The target was a cyclase from Actinomycetota, possibly a single domain of the full protein.

Target sequence: MTVFTARTSAEAVVAAPRQAIWDALTDPDTLASLTPFLKRITPEGDSHWRWEMTGLDVLPIEVAPVFTEKMEFVELERIDFHHDPPAGRTERTAVTGWYVLKEVEGGTHLATSLEIALDLPLPKLSSKVVTTAMRGVIDQMGDRFSRNLLDHLGIDPKA

Its site combined a largely hydrophobic helical face, running from K128 to R144, with strand residues such as I116 and L118 and loops bearing F37, T54 to D57 and S126. The binder was a 64-residue minibinder with four helices.

Starting sequence: GNEDLEELEEFLKSPPFKEILEELIDRYPNKDISYDDIKEVFRDHGVDDEKYIELVVILFIAFI

Backbone model:
């Protein structure tokens, strides 16, 4: 088993007030619906959210990644999250990241940073290939998330 | 060899791979994906080499 890590970040000015963006990012059902490859997010108490990713159905086995994140909120300003699984449970996906919202001319400056770590049965020799694939998938998910968020907010991406 | 790894890395940065990811998101944004679904999308974008498909499948499986 080898741990492979990839990081991504993005920022943009969104033509919407912080409250509208905040509501989308802090509602588990809304956030899950905007995020590609994500089935559901389930709050489990003590600010822990269980994230369930789209599974891969490879007969006879069905597999869906699950990871538990400790969520920390500073209202309308910042969301932080880090991996914190229940005692005795092994989760092979770990995400650490944040969102920052700032009121600016024209709307809200939204910034995000993510670090994803995957524990895979692959040799360290494949690190460049694996992390390139991870970044490609994560970046494409981020691009689609951005479009989904703008659509949710009723914003024309060409405005 | 090392050339195989370089070839895979170049594919992963290429427009066909980006188009494949976009199609997978379009078809299966919030639902499970089968191996046959992945193979179909790869073929629709002109990629029929099993090594590229298997790499992507391994990454999806290993999220467990």
């Amino acid at each position: 088993m080898t741990v492979f890590t990839a990081r991504t970040s993005a920022e943009a000015v969104v033509a919407a007030p912080r409250q509208a963006i905040w509501d989308a990012l802090t509602d588990p059902d809304t956030l899950a619906s905007l995020t590609p490859f994500l089935k559901r997010i389930t709050p489990e108490g003590d600010s822990h959210w269980r994230w369930e990713m789209t599974g891969l159905d490879v007969l006879p086995i069905e597999v869906a990644p699950v990871f538990t994140e400790k969520m920390e909120f500073v209202e309308l300003e910042r969301i932080d999250f880090h991996h914190d699984p229940p005692a005795g449970r092994t989760e092979r996906t770990a995400v650490t990241g944040w969102y920052v919202l700032k009121e600016v001319e024209g709307g809200t400056h939204l910034a995000t940073s993510l670090e994803i770590a995957l524990d895979l049965p692959l040799p360290k020799l494949s690190s460049k290939v694996v992390t390139t694939a991870m970044r490609g998938v994560i970046d494409q998910m981020g691009d689609r998330f951005s479009r989904n968020l703008l659509d949710h907010l009723g914003i024309d991406p060409k405005a | 060899g090392n050339e195989d790894l370089e070839e895979l890395e170049e594919f992963l940065k290429s427009p066909p791979f980006k188009e494949i990811l976009e199609e997978l998101i379009d078809r299966y944004p919030n639902k499970d994906i089968s191996y046959d679904d992945i193979k179909e999308v790869f073929r629709d974008h002109g990629v029929d080499d099993e090594k590229y498909i298997e790499l992507v499948v391994i990454l999806f499986i290993a999220f467990i």

All structures and changes in binding described here were computed, not measured. Each mutant was made from, and compared with, the best design so far, called the working design. Residues written with a letter and number, such as F37, are the target's unless assigned to the binder; changed positions are always the binder's.

## Mutant 1

Changing L to E at position 5 and D to Q at position 32 raised predicted affinity greatly. The glutamate in helix 1 kept contact with V129 and reached S126. The loop aspartate had formed a salt bridge with K39 but lay near the like-charged E62, whereas glutamine rested against L56 and D57. Removing charge beside this acidic patch may have helped. Both changes were kept.

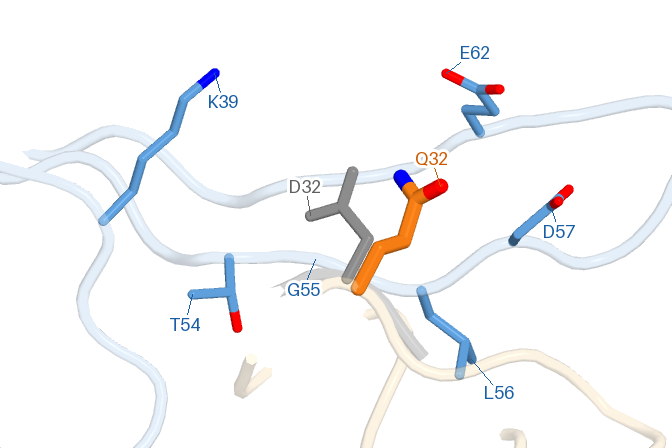
D to Q at position 32 near target K39, L56, D57 and E62, with the old side chain gray, the new one orange and target residues blue. Only one of the repeated predictions is pictured each time, with dashes for its possible hydrogen bonds; the discussion ignores those that don't recur across predictions.

## Mutant 2

Four changes, L to M at position 12, E to Q at 22, I to R at 38 and I to L at 64, were predicted to impair binding severely. No reliable complex was obtained, leaving the cause unresolved. Previously, position 12 had lain against V129, T132 and A133, and the terminal isoleucine against F37.

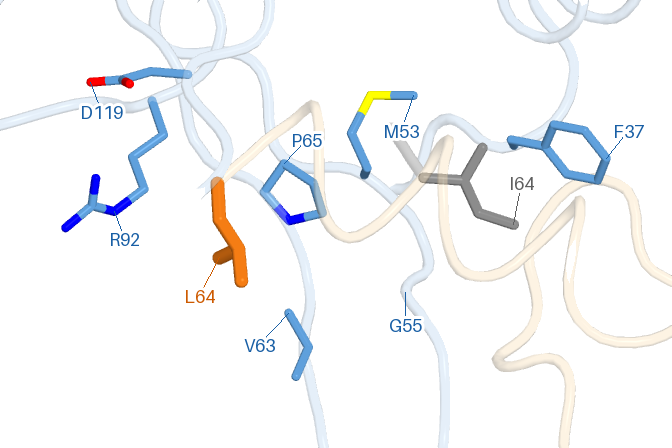
I to L at position 64, overlaid on the earlier pose, near target F37, M53 and G55.

## Mutant 3

With I to F at position 25, N to Q at 30 and S to N at 34, predicted binding was weaker. Phenylalanine met the same residues as isoleucine, including P36, F37 and M141. Position 30 remained peripheral, and the new asparagine touched D57. The binder's Y35 lost its backbone hydrogen bond to D57, but no single culprit emerged.

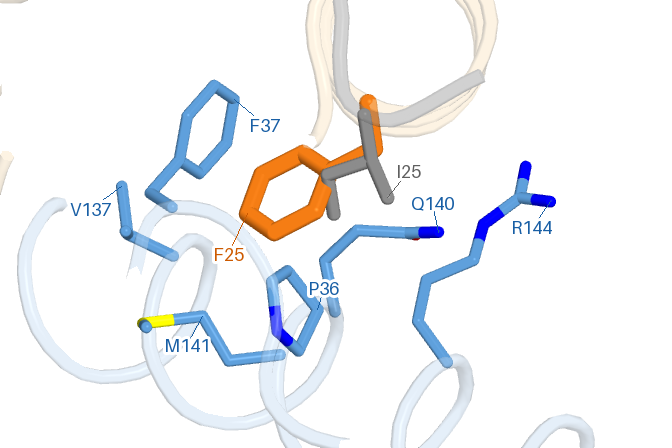
I to F at position 25, with target P36, F37, Q140, M141 and R144.

## Mutant 4

Replacing L with V at position 59 and F with L at 63 was predicted to improve binding. In helix 4, valine retained A133 and M134 while relinquishing V137; leucine kept the ring's contacts with I116, L118, V137 and I138. The smaller side chains may have let the helix settle better, since the binder's L55 and I64 gained contacts. This became the working design.

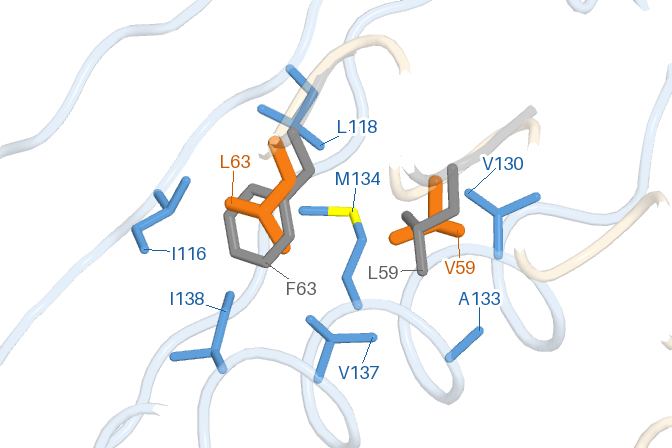
F to L at position 63 and L to V at 59, among target I116, L118, A133, M134 and V137.

## Mutant 5

Predicted affinity rose with L to V at position 12, I to F at 25 and I to G at 61. Valine held T132 and A133 but left V129, and position 61 contributed little before or after. Phenylalanine now added V137 to its neighbours, a hydrophobic setting suited to a ring. The same change had appeared in the inferior mutant 3, so its value may have depended on its companions. All three were carried forward.

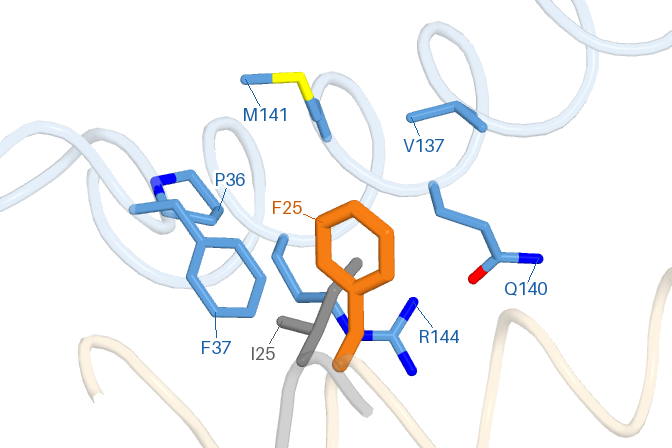
I to F at position 25, beside target F37, V137 and M141.

## Mutant 6

The mutant with E to Q at position 9 and L to K at 21 was inferior by the score. Glutamine touched V129 but gave up the salt bridge to K128. Lysine gained a hydrogen bond to Q140, yet brought a charge onto G136 and V137, a nonpolar surface that probably suited leucine better.

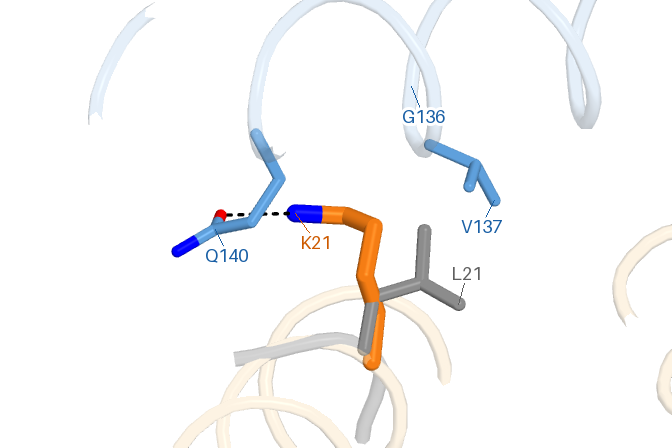
L to K at position 21, with target G136, V137 and Q140.

## Mutant 7

Changing F to L at position 25 and Y to M at 28 made predicted binding much weaker. Leucine still touched P36, F37 and Q140 but no longer reached V137, M141 or R144. Position 28 only grazed F37 in either form, so the lost coverage at 25 was the likelier cause.

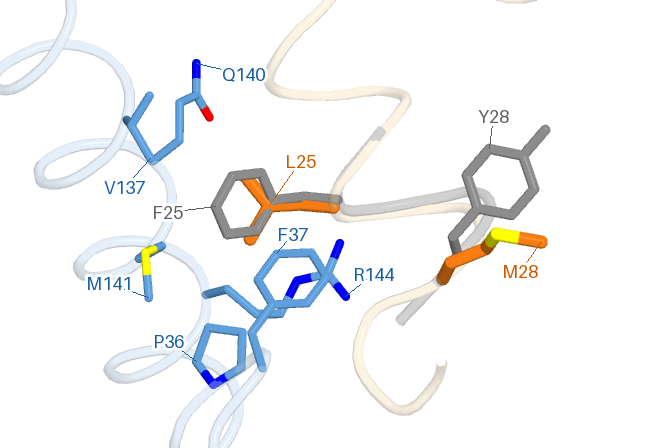
F to L at position 25 and Y to M at 28, near target P36, F37, V137 and M141.

## Mutant 8

Predicted affinity fell sharply with F to Y at position 17, K to S at 18, E to L at 22 and V to W at 59. Tyrosine added a hydrogen bond to the A133 backbone, serine lost a marginal contact, and leucine preserved glutamate's contacts. Tryptophan reached V130, but its bulk may have displaced helix 4, as the binder's V57 and I58 both lost contacts.

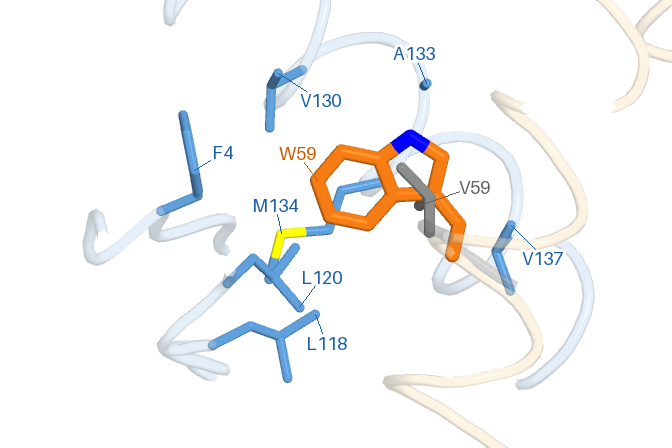
V to W at position 59, among target V130, A133, M134 and V137.

## Mutant 9

Y to F at position 28 and Q to N at 32 left predicted binding essentially unchanged. Either ring merely brushed F37. The shorter amide traded its contacts with L56 and D57 for hydrogen bonds to the T54 and G55 backbone, apparently an even exchange. Neither change was kept.

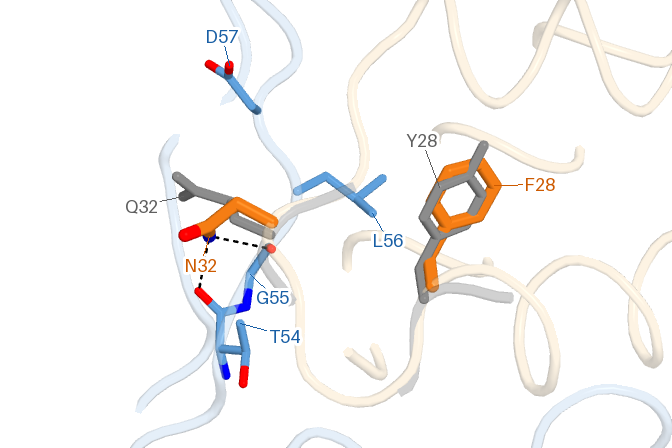
Q to N at position 32 and Y to F at 28, with target T54 to D57.

## Mutant 10

Changing E to Q at position 5, L to S at 8 and L to K at 24 was predicted to impair binding greatly. The complex could not be modelled reliably. The two leucines had lain against V129 and at the edge of F37; polar replacements may have disturbed the interface or the binder's own fold.

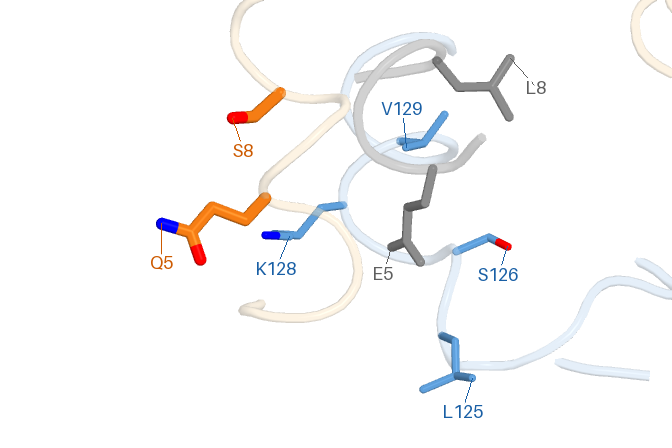
E to Q at position 5 and L to S at 8, overlaid on the earlier pose, near target L125, S126, K128 and V129.

## Mutant 11

The combination of F to Y at position 17, E to S at 22, P to D at 29 and I to P at 33 was superior by the score. Tyrosine again bonded to the A133 backbone, suggesting it had not been the liability in mutant 8. Serine left Q140 and added a hydrogen bond to R144. Aspartate, unlike the peripheral proline, contacted P36 and bonded to the F37 backbone. The new proline lost F37 but kept L56 and the backbone pairing with D57, perhaps stiffening the loop. All four entered the working design.

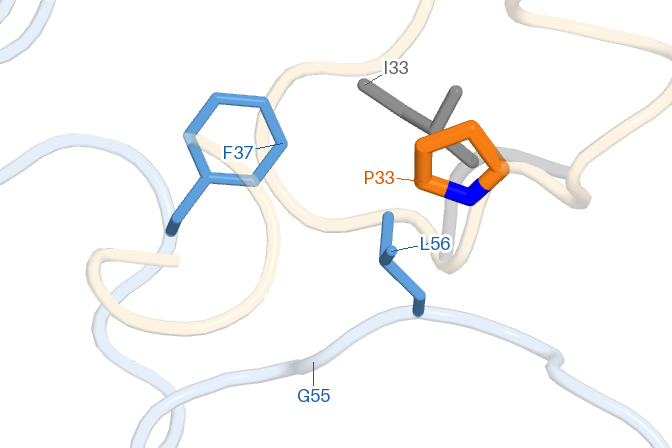
I to P at position 33, with target F37, G55 and L56.

## Mutant 12

With Y to V at position 17 and P to N at 33, predicted affinity dropped steeply. Valine lacked both the reach and the hydroxyl to engage A133. Asparagine lost L56 and the pairing with D57, only skimming V58. Two separate anchors thus disappeared together.

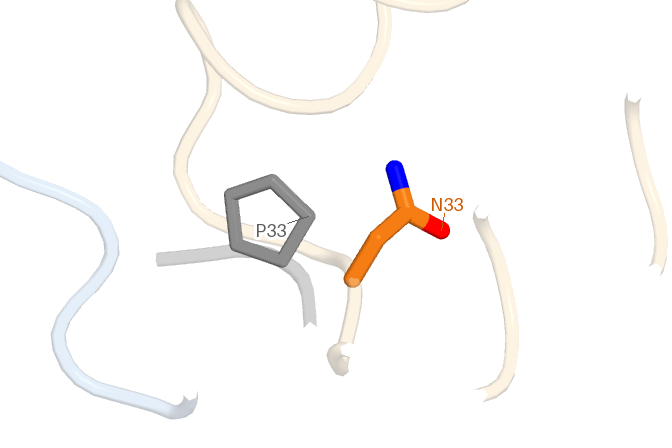
P to N at position 33, with the old binder overlaid on the new pose and no target residue near enough to draw.

## Mutant 13

Predicted binding was far weaker after V to N at position 12, D to E at 26, K to L at 31 and G to M at 61. Asparagine lost valine's contacts with T132 and A133, plausibly because that patch preferred a nonpolar partner. Position 31 lost its backbone hydrogen bond to T54. Preserving the R144 salt bridge at 26 and gaining L56 at 61 did not compensate.

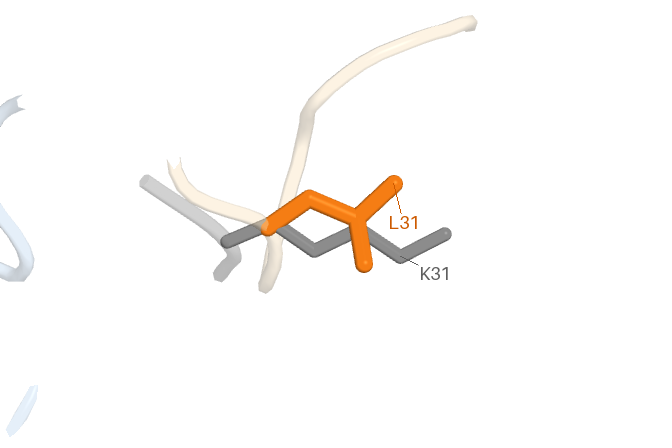
K to L at position 31, with no target residue near enough to draw.

## Mutant 14

F to W at position 25 and V to A at 59 produced a mutant far inferior by the score. Alanine kept A133 but lost M134. Tryptophan had the same neighbours as phenylalanine, yet the binder's Y28 and D29 came away from F37 and P36, suggesting that the larger ring crowded them.

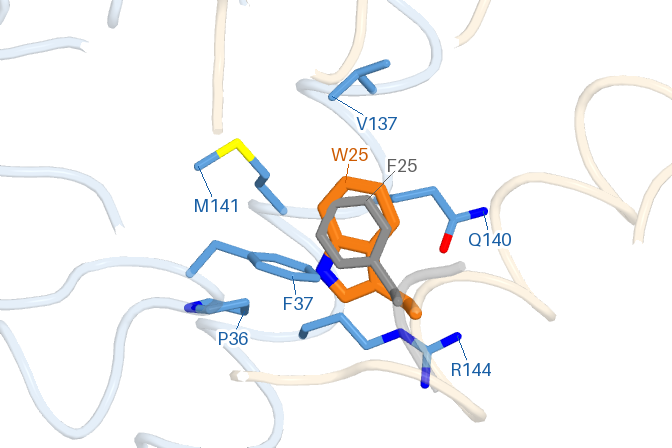
F to W at position 25, among target P36, F37, V137 and M141.

## Mutant 15

Changing Y to H at position 35 and V to Y at 59 lowered predicted affinity. Position 35, in helix 3, stayed marginal. The new tyrosine added V137, but the binder's E5 lost its hold on S126. As with tryptophan, extra contact at 59 brought no evident benefit, perhaps because space was limited.

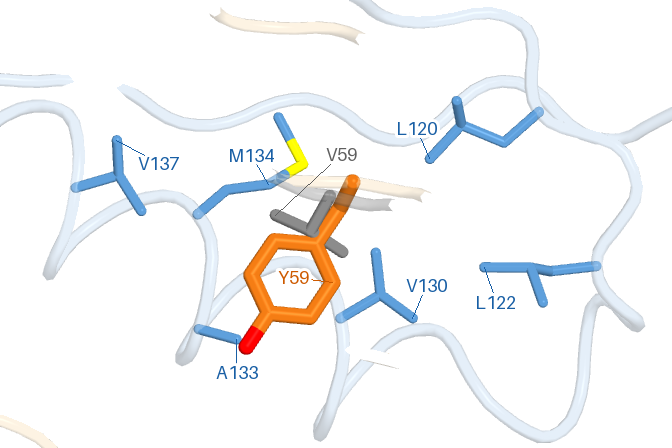
V to Y at position 59, near target A133, M134 and V137.

## Mutant 16

F to W at position 25, S to D at 34, F to M at 60 and L to F at 63 were together predicted to impair binding. Tryptophan again added nothing, and aspartate placed a negative charge beside D57. Methionine kept L56 but lost F37 and V137. Phenylalanine at 63 gained I116, while the binder's K31 and I64 lost their backbone bonds to T54.

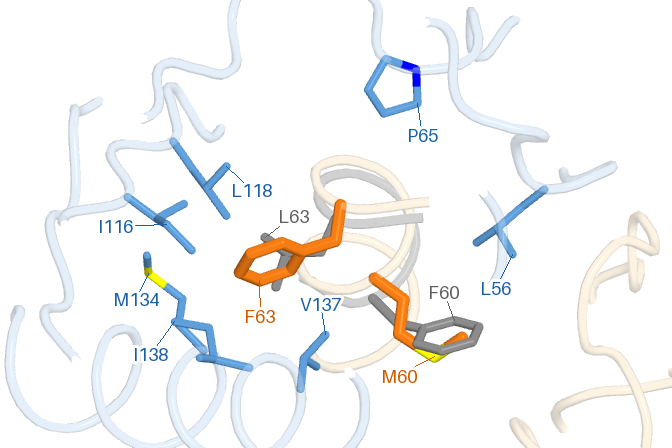
L to F at position 63 and F to M at 60, with target L56, I116, L118 and V137.

## Mutant 17

Predicted binding weakened with A to Y at position 62 and L to D at 63. Tyrosine exchanged L118 for L120 and P121. Aspartate retained only V137, abandoning L118, M134 and I138; a carboxylate, costly to strip of water, was probably ill suited to that hydrophobic cluster.

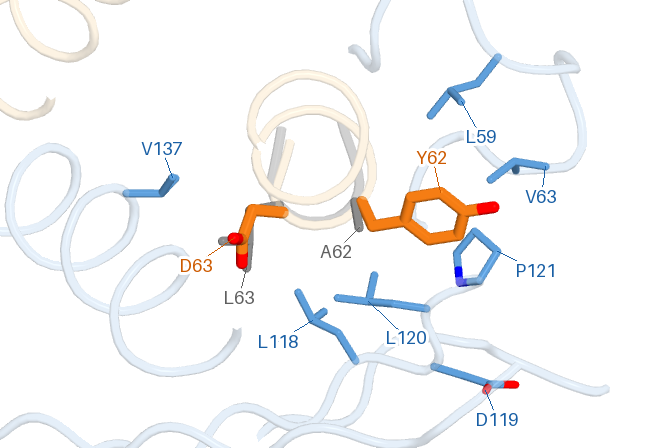
L to D at position 63 and A to Y at 62, near target L118, L120, P121 and V137.

## Mutant 18

Predicted affinity held steady with E to L at positions 5 and 9, Q to R at 32 and D to N at 49. The leucines exchanged hydrogen bonds to S126 and the K128 salt bridge for packing along L125 to T132, which may have balanced the loss. Arginine lost the bond to E62 but gained one to the L56 backbone. Position 49 stayed outside the interface. The working design was retained.

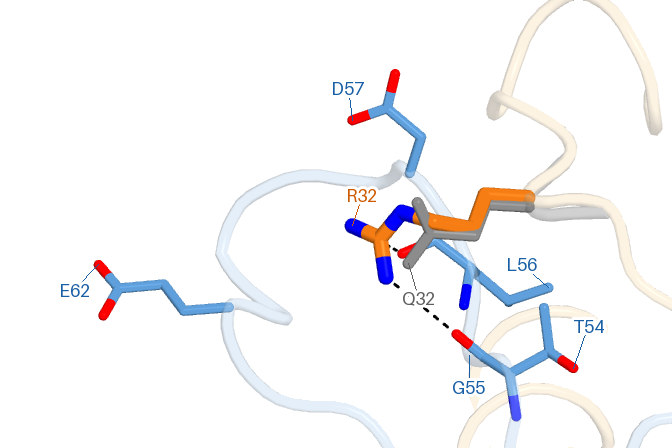
Q to R at position 32, with target T54, L56, D57 and E62.

## Mutant 19

The mutant with E to L at position 5, V to L at 12, S to E at 22 and P to I at 33 was inferior by the score. Position 5 lost its hydrogen bonds to S126, a loss tolerated in mutant 18, and position 22 lost serine's extra bond to R144. Leucine at 12 regained V129, and isoleucine matched proline's contacts. Backbone bonds from the binder's K31 and I64 to T54 also vanished, so the cause could not be localised.

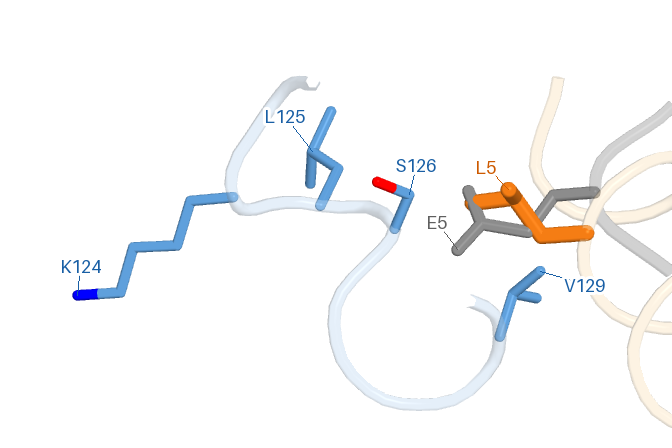
E to L at position 5, beside target K124, L125, S126 and V129.

## The final design and what the target favored

Mutant 11, which also carried the changes of mutants 1, 4 and 5, was best overall. Its interface was modelled with confidence, and its predicted binding was far stronger than that of the starting design.

Final sequence: GNEDEEELEEFVKSPPYKEILSELFDRYDNKQPSYDDIKEVFRDHGVDDEKYIELVVIVFGALI

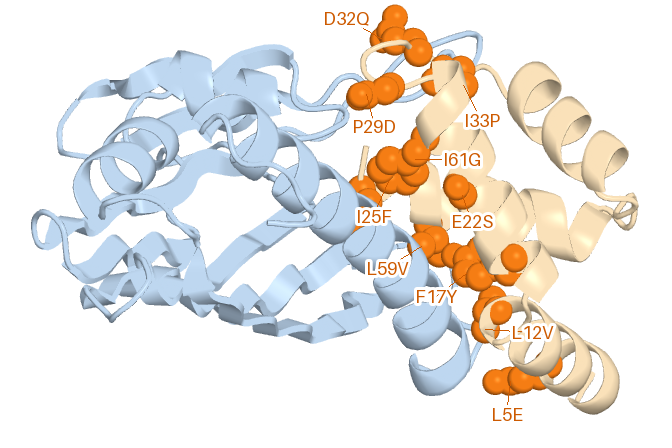
The final complex, with the target pale blue, the binder pale orange and side chains that differ from the start as orange spheres.

Because every mutant combined changes, individual preferences remained inferences. The predictions favored a closely fitted hydrophobic centre: phenylalanine at binder position 25 against F37, V137 and M141, and at 60 against F37 and L56; valine at 12 and 59 around A133; and leucine at 21 and 63, over V137 and, for 63, L118 and I138.

Around this centre, they favored hydrogen bonding: tyrosine at 17 to the A133 backbone, serine at 22 and aspartate at 26 to R144, aspartate at 29 to the F37 backbone, and positions 31 to 33 and 64 along T54 to D57. Positions 5 and 9 accepted glutamate or leucine, and 32 an amide or arginine.

The predictions disfavored leucine or tryptophan in place of phenylalanine at 25, alanine or large rings at 59, polar or charged residues at 8, 12, 21 and 63, and acidic residues at 32 or 34, facing the target's D57 and E62.